Mutating an antibody against a NIPSNAP domain-containing protein

The target is a NIPSNAP domain-containing protein from Pseudomonadota.

Target sequence, whose residues are written without a prefix: MLLDVRTYTARPGTLKKHLALYEEYGFDIQRKHLGEPLAYLVAESGKLNCYTHIWVYQDAADRSERRNNLQADPAWAVYLEKSANAAYLVSQENQLMTPAKFAPLK

Starting antibody Fv, with its heavy (H:) and light (L:) chains each numbered sequentially: VH: QVQLVQSGAEVKKPGASVKVSCKASGYIFIIYYMEWVRQAPRQGLEWMGEIFPGSGLTRLNQKFKDRVTMTRDTSTSTVYMELSSLRSEDTAVYYCARGDYAEGLDYWGQGTLVTVSS VL: DIVMTQTPLSLSVTPGQPASISCRSSQSLVKSSGFTFLYWYLHKPGQPPQLLIYEVSKRASGVPDRFSGSGSGTDFTLKISRVEAEDVGVYYCMQLLQPPYTFGGGTKVEIK

Folding the sequences together gives this model.
Amino acid sequence: MLLDVRTYTARPGTLKKHLALYEEYGFDIQRKHLGEPLAYLVAESGKLNCYTHIWVYQDAADRSERRNNLQADPAWAVYLEKSANAAYLVSQENQLMTPAKFAPLK
Amino acid sequence: QVQLVQSGAEVKKPGASVKVSCKASGYIFIIYYMEWVRQAPRQGLEWMGEIFPGSGLTRLNQKFKDRVTMTRDTSTSTVYMELSSLRSEDTAVYYCARGDYAEGLDYWGQGTLVTVSS
Amino acid sequence: DIVMTQTPLSLSVTPGQPASISCRSSQSLVKSSGFTFLYWYLHKPGQPPQLLIYEVSKRASGVPDRFSGSGSGTDFTLKISRVEAEDVGVYYCMQLLQPPYTFGGGTKVEIK
């Protein structure tokens, strides 16, 4: 099991607008290729105006294949163009993680 | 290889409850919906509801809302569907099926016959 | 609720001949993303239902190319170019756009 833990930061006052844009144009296409996200989380404190979303893969080969299929989908390109034009996002980062052996998530 | 293995057939009296299990293997259990579909004798397929095992959240067909409960155990990769206040018209084969966002209900359990008779 | 209407209720087909099954939805099954949530299932005697077609026209793994799906919006068709003995069963269309998810009434396909 390989988890891709992604944190995106939006300009103050634009996070809700970004998530609405994503929900309308990107979310269905992303799920089509990546499956359901494990979590989709909005910051309530600390570093505000950011959200974390977690995608689960069998391994790195599975992640590469699914992400290649996503990037090849014209509807995903439409979402990416709309997101770029709206310019709500200011940064993106991720961490590839594996579950600890003692944890119930496996 | 994706597999869904259901618990065995059950005979119940009207007013009782039944709990059907569905054990999943061969895929990442927590990121696919599990759907429940039934078929009464000489009838079509009827969707009962779904559970997301990663969170335990459910969406239930309003027809069954007050009588159906869906739960899961992530440690055993098993979902459960419990139907209460059974009636004779609840006699059916009950299926679990994996819900994939793109391919829909792509893998199905073998079915569990529930017979409700006095 | 989205109502799915299948016709015919049954077909009796000579082996090797084509079959065609119609499915209509009470509303469009297309999201703004472009995805159409229309699926076809085959329920063979003694087996659980099996996925044949997803997203209107895409064949599931292992499904022979004699099966094809087409349609748009609210009007969909499943075609079997040459019916074989193993194709006997009840065919269902299904929408997965929104709960409650709903099936068509089924079309029983038999060999003459």

Every structure and every effect on binding described here comes from a computer model's prediction and assessment of the interface, and none was measured.

Round 1 tries L:S33N in CDR-L1, and predicted affinity is essentially unchanged. The serine hydrogen-bonds to the target's D28 and rests against both D28 and I29, in a helix. Asparagine keeps the hydrogen bond but gives up the packing, and neighboring L:S32 loses its bond to the backbone of E24. Elsewhere, a backbone hydrogen bond appears between H:I31 and E36. The starting sequence remains the best design so far.

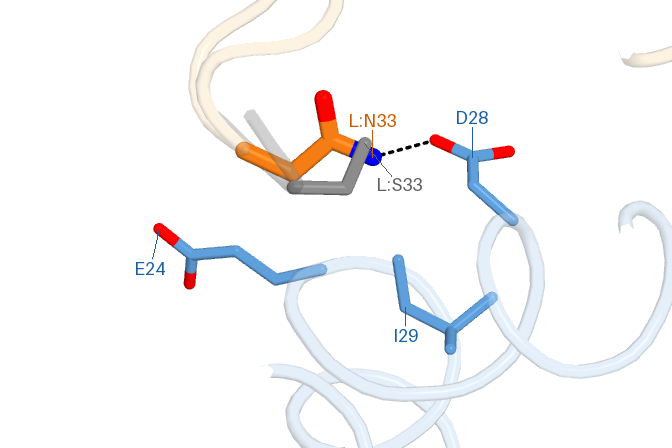
L:S33N beside E24, D28 and I29, with the old side chain in gray, the new one in orange and target residues in blue. Only one of the repeated predictions is pictured each time, with dashes for its possible hydrogen bonds; the discussion ignores those that don't recur across predictions.

In round 2, L:F35W, in the same loop, ranks level with the starting design. Phenylalanine lies against the target's K32, and tryptophan does the same. The larger ring finds no new partner, and although H:I30 picks up a contact with M1, the mutation is not kept.

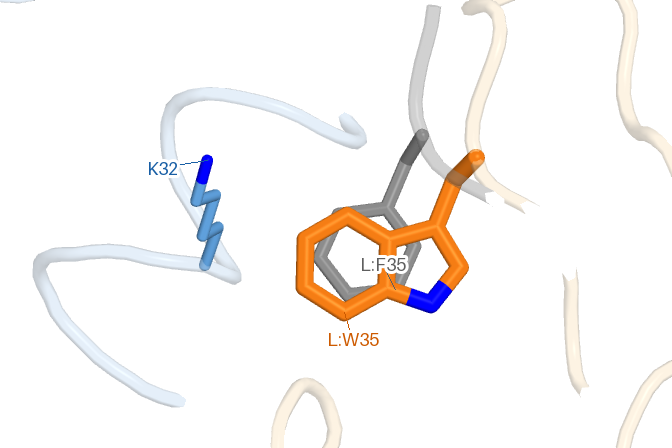
L:F35W next to the target's K32.

Round 3 brings L:S33T, which the calculation neither favors nor disfavors. Threonine stays in touch with I29 but, despite its hydroxyl, makes no hydrogen bond to D28. The same backbone contacts come and go as in round 1. Serine stays, though its bond to D28 looks dispensable.

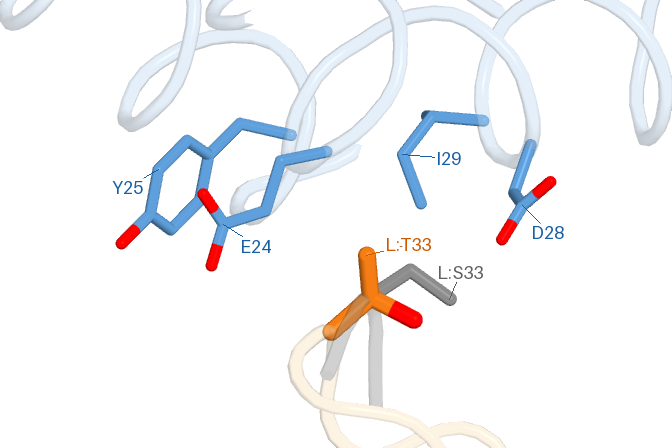
L:S33T with target residues E24, Y25, D28 and I29.

L:K31S, the CDR-L1 mutation of round 4, is expected to reduce affinity. The lysine lies along D28 and forms a salt bridge with it, whereas the short, neutral serine hardly reaches it. Lysine also sits near the positive R31, but the result suggests that its attraction to D28 outweighs that repulsion. It is retained.

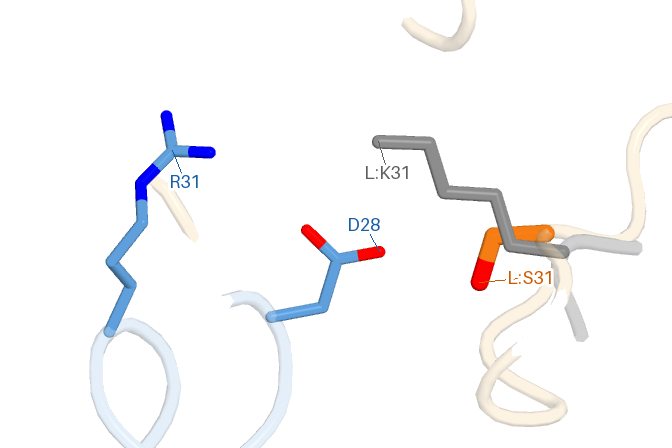
L:K31S near D28 and R31 of the target.

Round 5 moves to CDR-H3 with H:Y101G and gives a predicted loss. Tyrosine hydrogen-bonds to D28 and spreads its ring across D28, R31 and K32. Glycine only grazes R31 and E36. Charged residues have hydrocarbon stems that a flat ring can cover, and losing that cover is a likely cause, perhaps along with a more flexible loop.

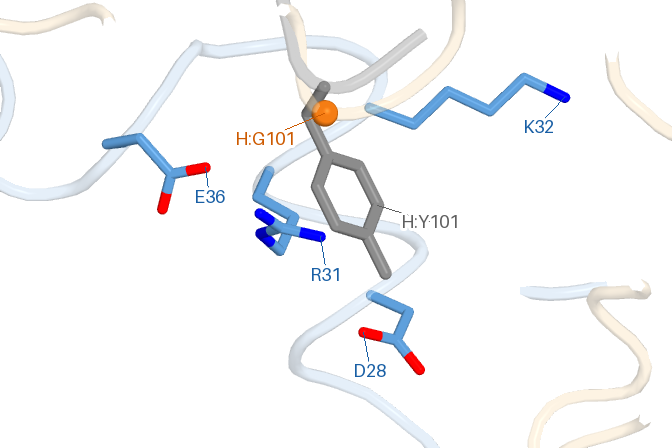
H:Y101G among target residues D28, R31, K32 and E36.

With H:I28L in CDR-H1, round 6 leaves the ranking about where it was. Leucine sits against V56, Y57 and Q58 just as isoleucine does. This patch at the end of a target strand seems to accept either aliphatic shape, and isoleucine is kept.

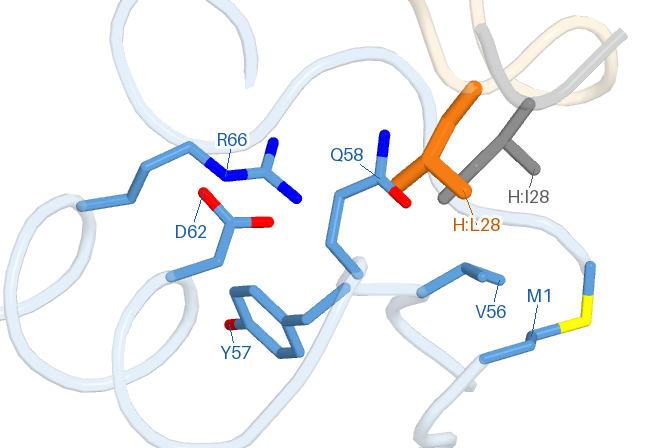
H:I28L with target residues including V56, Y57 and Q58.

Round 7 tests H:Y101Q, and the calculation disfavors it. Glutamine still contacts R31 and K32 and even hydrogen-bonds to R31, but it loses tyrosine's hold on D28. A slim polar side chain apparently cannot stand in for the ring, although this round alone cannot separate the missing packing from the missing bond to D28.

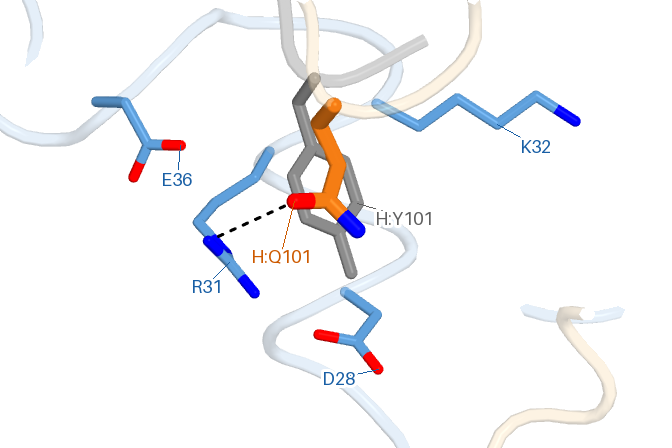
H:Y101Q facing the target's D28, R31, K32 and E36.

In round 8, H:Y33R in CDR-H1 is predicted to be neutral. Tyrosine leans on E36, in a target loop, and arginine keeps that contact while adding a salt bridge. It also brings its charge close to R31, which may cancel the benefit, and several contacts shift elsewhere. A new salt bridge has to be judged together with the charges around it.

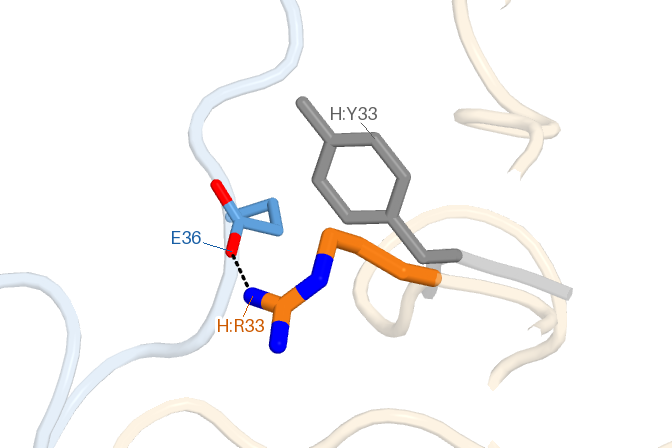
H:Y33R beside the target's E36.

Next door, round 9 makes H:Y32A, with no appreciable change in predicted affinity. The tyrosine hydrogen-bonds to R66, while alanine makes no lasting contact with the target. That bond seems to contribute little, as often happens when water can satisfy the same groups. The mutation is not carried forward.

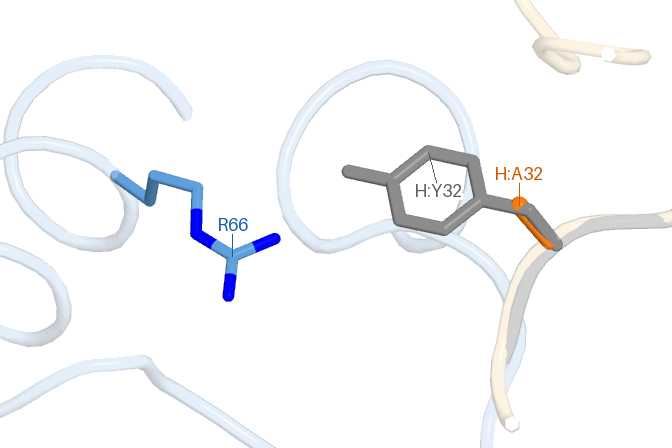
H:Y32A and the target's R66.

Round 10 introduces L:S32G in CDR-L1, and it ranks neither better nor worse. Serine's hydrogen bond to the E24 backbone disappears, and glycine offers nothing in its place. This agrees with rounds 1 and 3, where the same bond vanishes without a predicted cost.

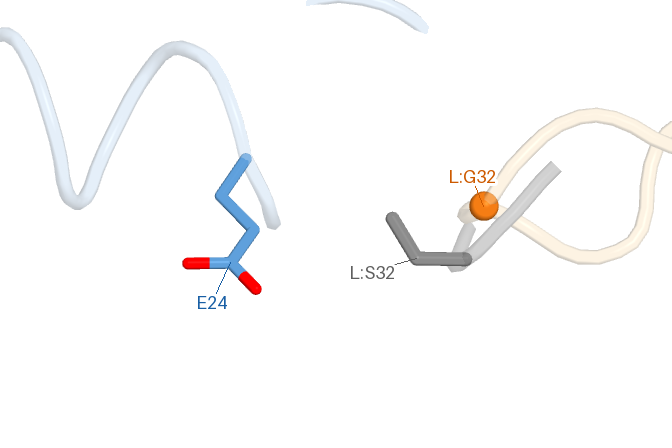
L:S32G and the target's E24.

For L:S33M in round 11, the calculation shows no preference. Methionine leaves D28 and I29 and settles against Y25, and L:S32 again lets go of E24. Serine, asparagine, threonine and methionine all fare alike here despite different contacts, so the position appears permissive. The starting sequence is still the best design so far.

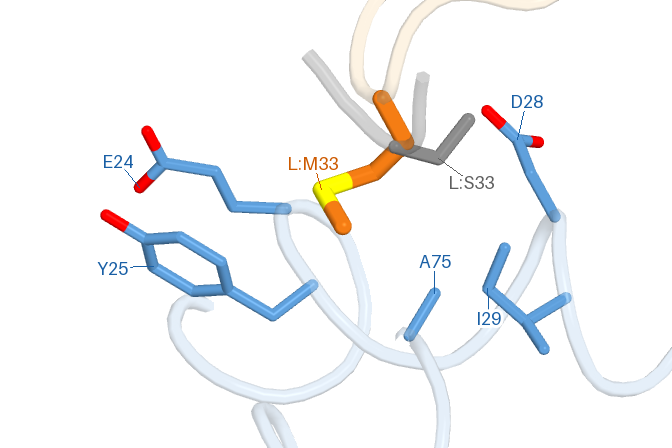
L:S33M with target residues E24, Y25, D28, I29 and A75.

Round 12 places H:A102W in CDR-H3, a mutation expected to enhance affinity. Both alanine and tryptophan contact K32, but the broad indole can plausibly cover more of the lysine, and its electron-rich face suits a positive charge. The surroundings adjust too: H:I30 meets M1, H:I31 forms its backbone bond with E36, and L:K58 is no longer close to the like-charged K32. Meanwhile L:F35 parts from K32 and L:S32 from E24. The H:I31 bond also appears in neutral and losing rounds, so it is unlikely to explain the gain alone. This becomes the best design so far.

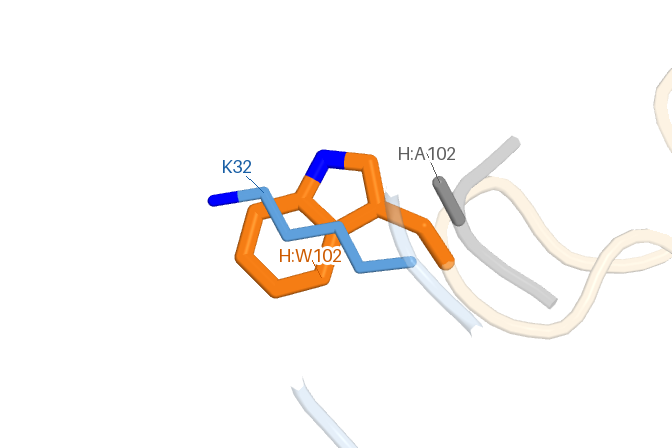
H:A102W against the target's K32.

From that design, round 13 tries H:W102F, which ranks worse. Phenylalanine still touches K32, so the contacts themselves do not explain the drop. A reasonable inference is that the size or electronic character of the indole matters, since neither alanine nor a smaller aromatic ring matches it. Tryptophan stays.

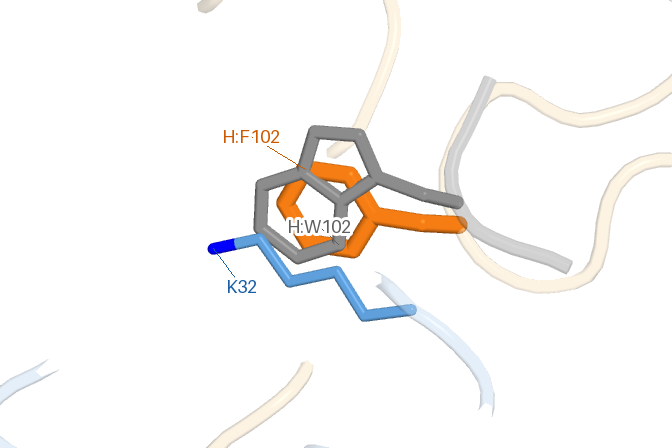
H:W102F against the target's K32.

H:Y101F, in round 14, yields a predicted gain. Removing the hydroxyl removes the hydrogen bond to D28, while the ring remains against D28 and R31. Together with the glycine and glutamine results, this points to the ring as the useful part. The hydroxyl may cost more to strip of water than its bond repays. H:F101 joins H:W102 in the best design so far.

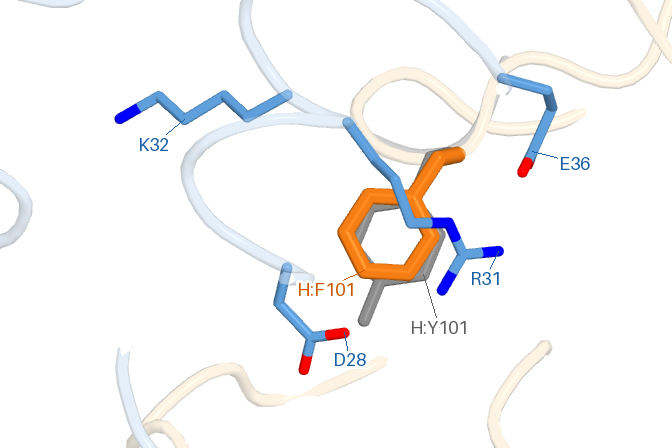
H:Y101F among target residues D28, R31, K32 and E36.

Round 15 makes the same substitution in CDR-H1, H:Y33F, and predicted affinity holds steady. Either ring rests on E36, and no hydrogen bond to the target is lost. The hydroxyl seems to neither help nor hinder here, and tyrosine remains.

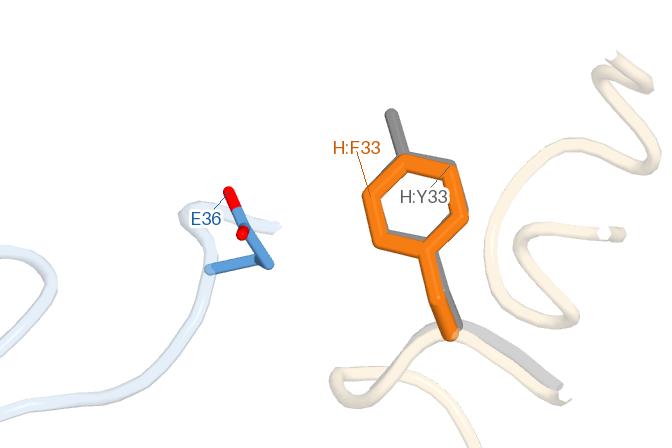
H:Y33F beside the target's E36.

In round 16, H:G54H in CDR-H2 is strongly disfavored by the calculation. Glycine only brushes L38. Histidine presses against it, and H:I30 loses its contact with L105. There may be too little room for a side chain, or the loop may need a backbone shape that glycine adopts most easily. The added contact comes with a large predicted loss, so glycine is kept.

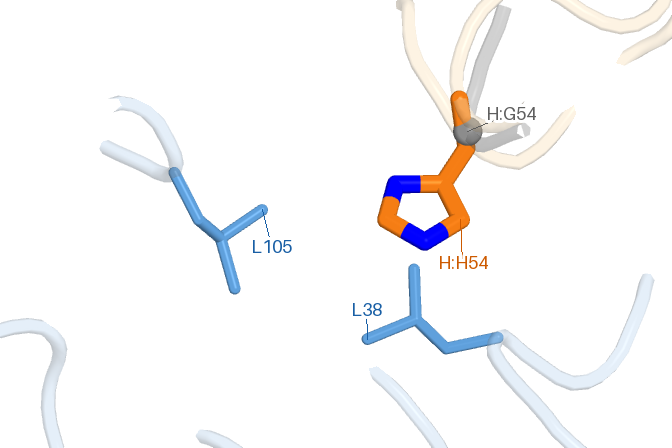
H:G54H with the target's L38 and L105.

Round 17 tests L:F37K in CDR-L1, and the design ranks better. Neither residue makes a persistent contact with the target, so direct contacts do not explain the result. Nearby, L:F35 regains K32, while L:K31 loses its packing against D28 but keeps the salt bridge. The lysine may act indirectly, by changing how the loop sits. The mutation is kept.

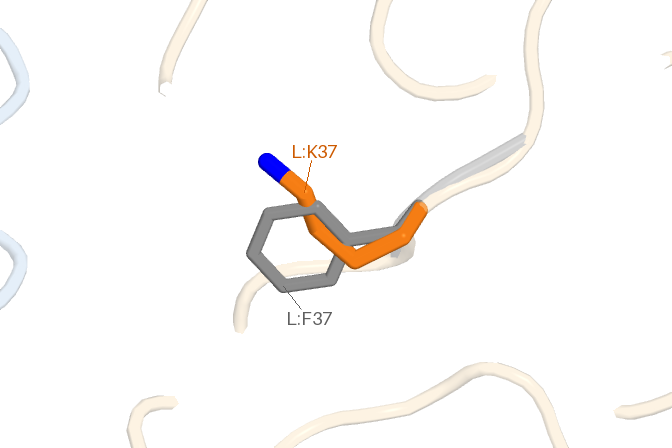
L:F37K, with no target residue near enough to be drawn.

The best design overall carries H:Y101F, H:A102W and L:F37K. It ranks far better than the starting antibody, and its interface is predicted with confidence.

Final sequence: VH: QVQLVQSGAEVKKPGASVKVSCKASGYIFIIYYMEWVRQAPRQGLEWMGEIFPGSGLTRLNQKFKDRVTMTRDTSTSTVYMELSSLRSEDTAVYYCARGDFWEGLDYWGQGTLVTVSS VL: DIVMTQTPLSLSVTPGQPASISCRSSQSLVKSSGFTKLYWYLHKPGQPPQLLIYEVSKRASGVPDRFSGSGSGTDFTLKISRVEAEDVGVYYCMQLLQPPYTFGGGTKVEIK

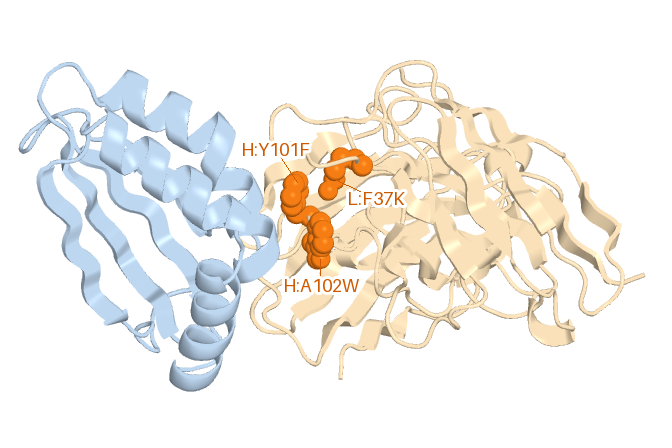
The whole final complex, with the target in pale blue, the antibody in pale orange and the side chains that differ from the start as orange spheres.

The predictions favor a binder that covers the target's charged helical patch of D28, R31 and K32 with aromatic rings. Among the residues tried, that means phenylalanine at H:101 and tryptophan at H:102, supported by a lysine at L:31 that pairs with D28. L:F35 adds another ring over D28, I29 and K32, and enlarging it in the starting design brings no predicted benefit. Just outside the contact surface, lysine is preferred to phenylalanine at L:37, for reasons that remain uncertain.

The rest of the modelled interface rests mainly on aliphatic side chains, with H:I28 on V56 to Q58, H:I30 on M1 and L105, and H:I31 on V56, and on the rings of H:Y33 and H:F52 against E36. Of these, only H:28 and H:33 are varied, and both tolerate the replacements tried.

The calculation argues against removing the ring at H:101, shrinking the one at H:102, dropping the charge at L:31 and, above all, putting a bulky residue such as histidine in place of H:G54. It gives little reason to protect the hydrogen bonds of L:S32, L:S33 and H:Y32, or to add a salt bridge to E36 that brings positive charge close to R31.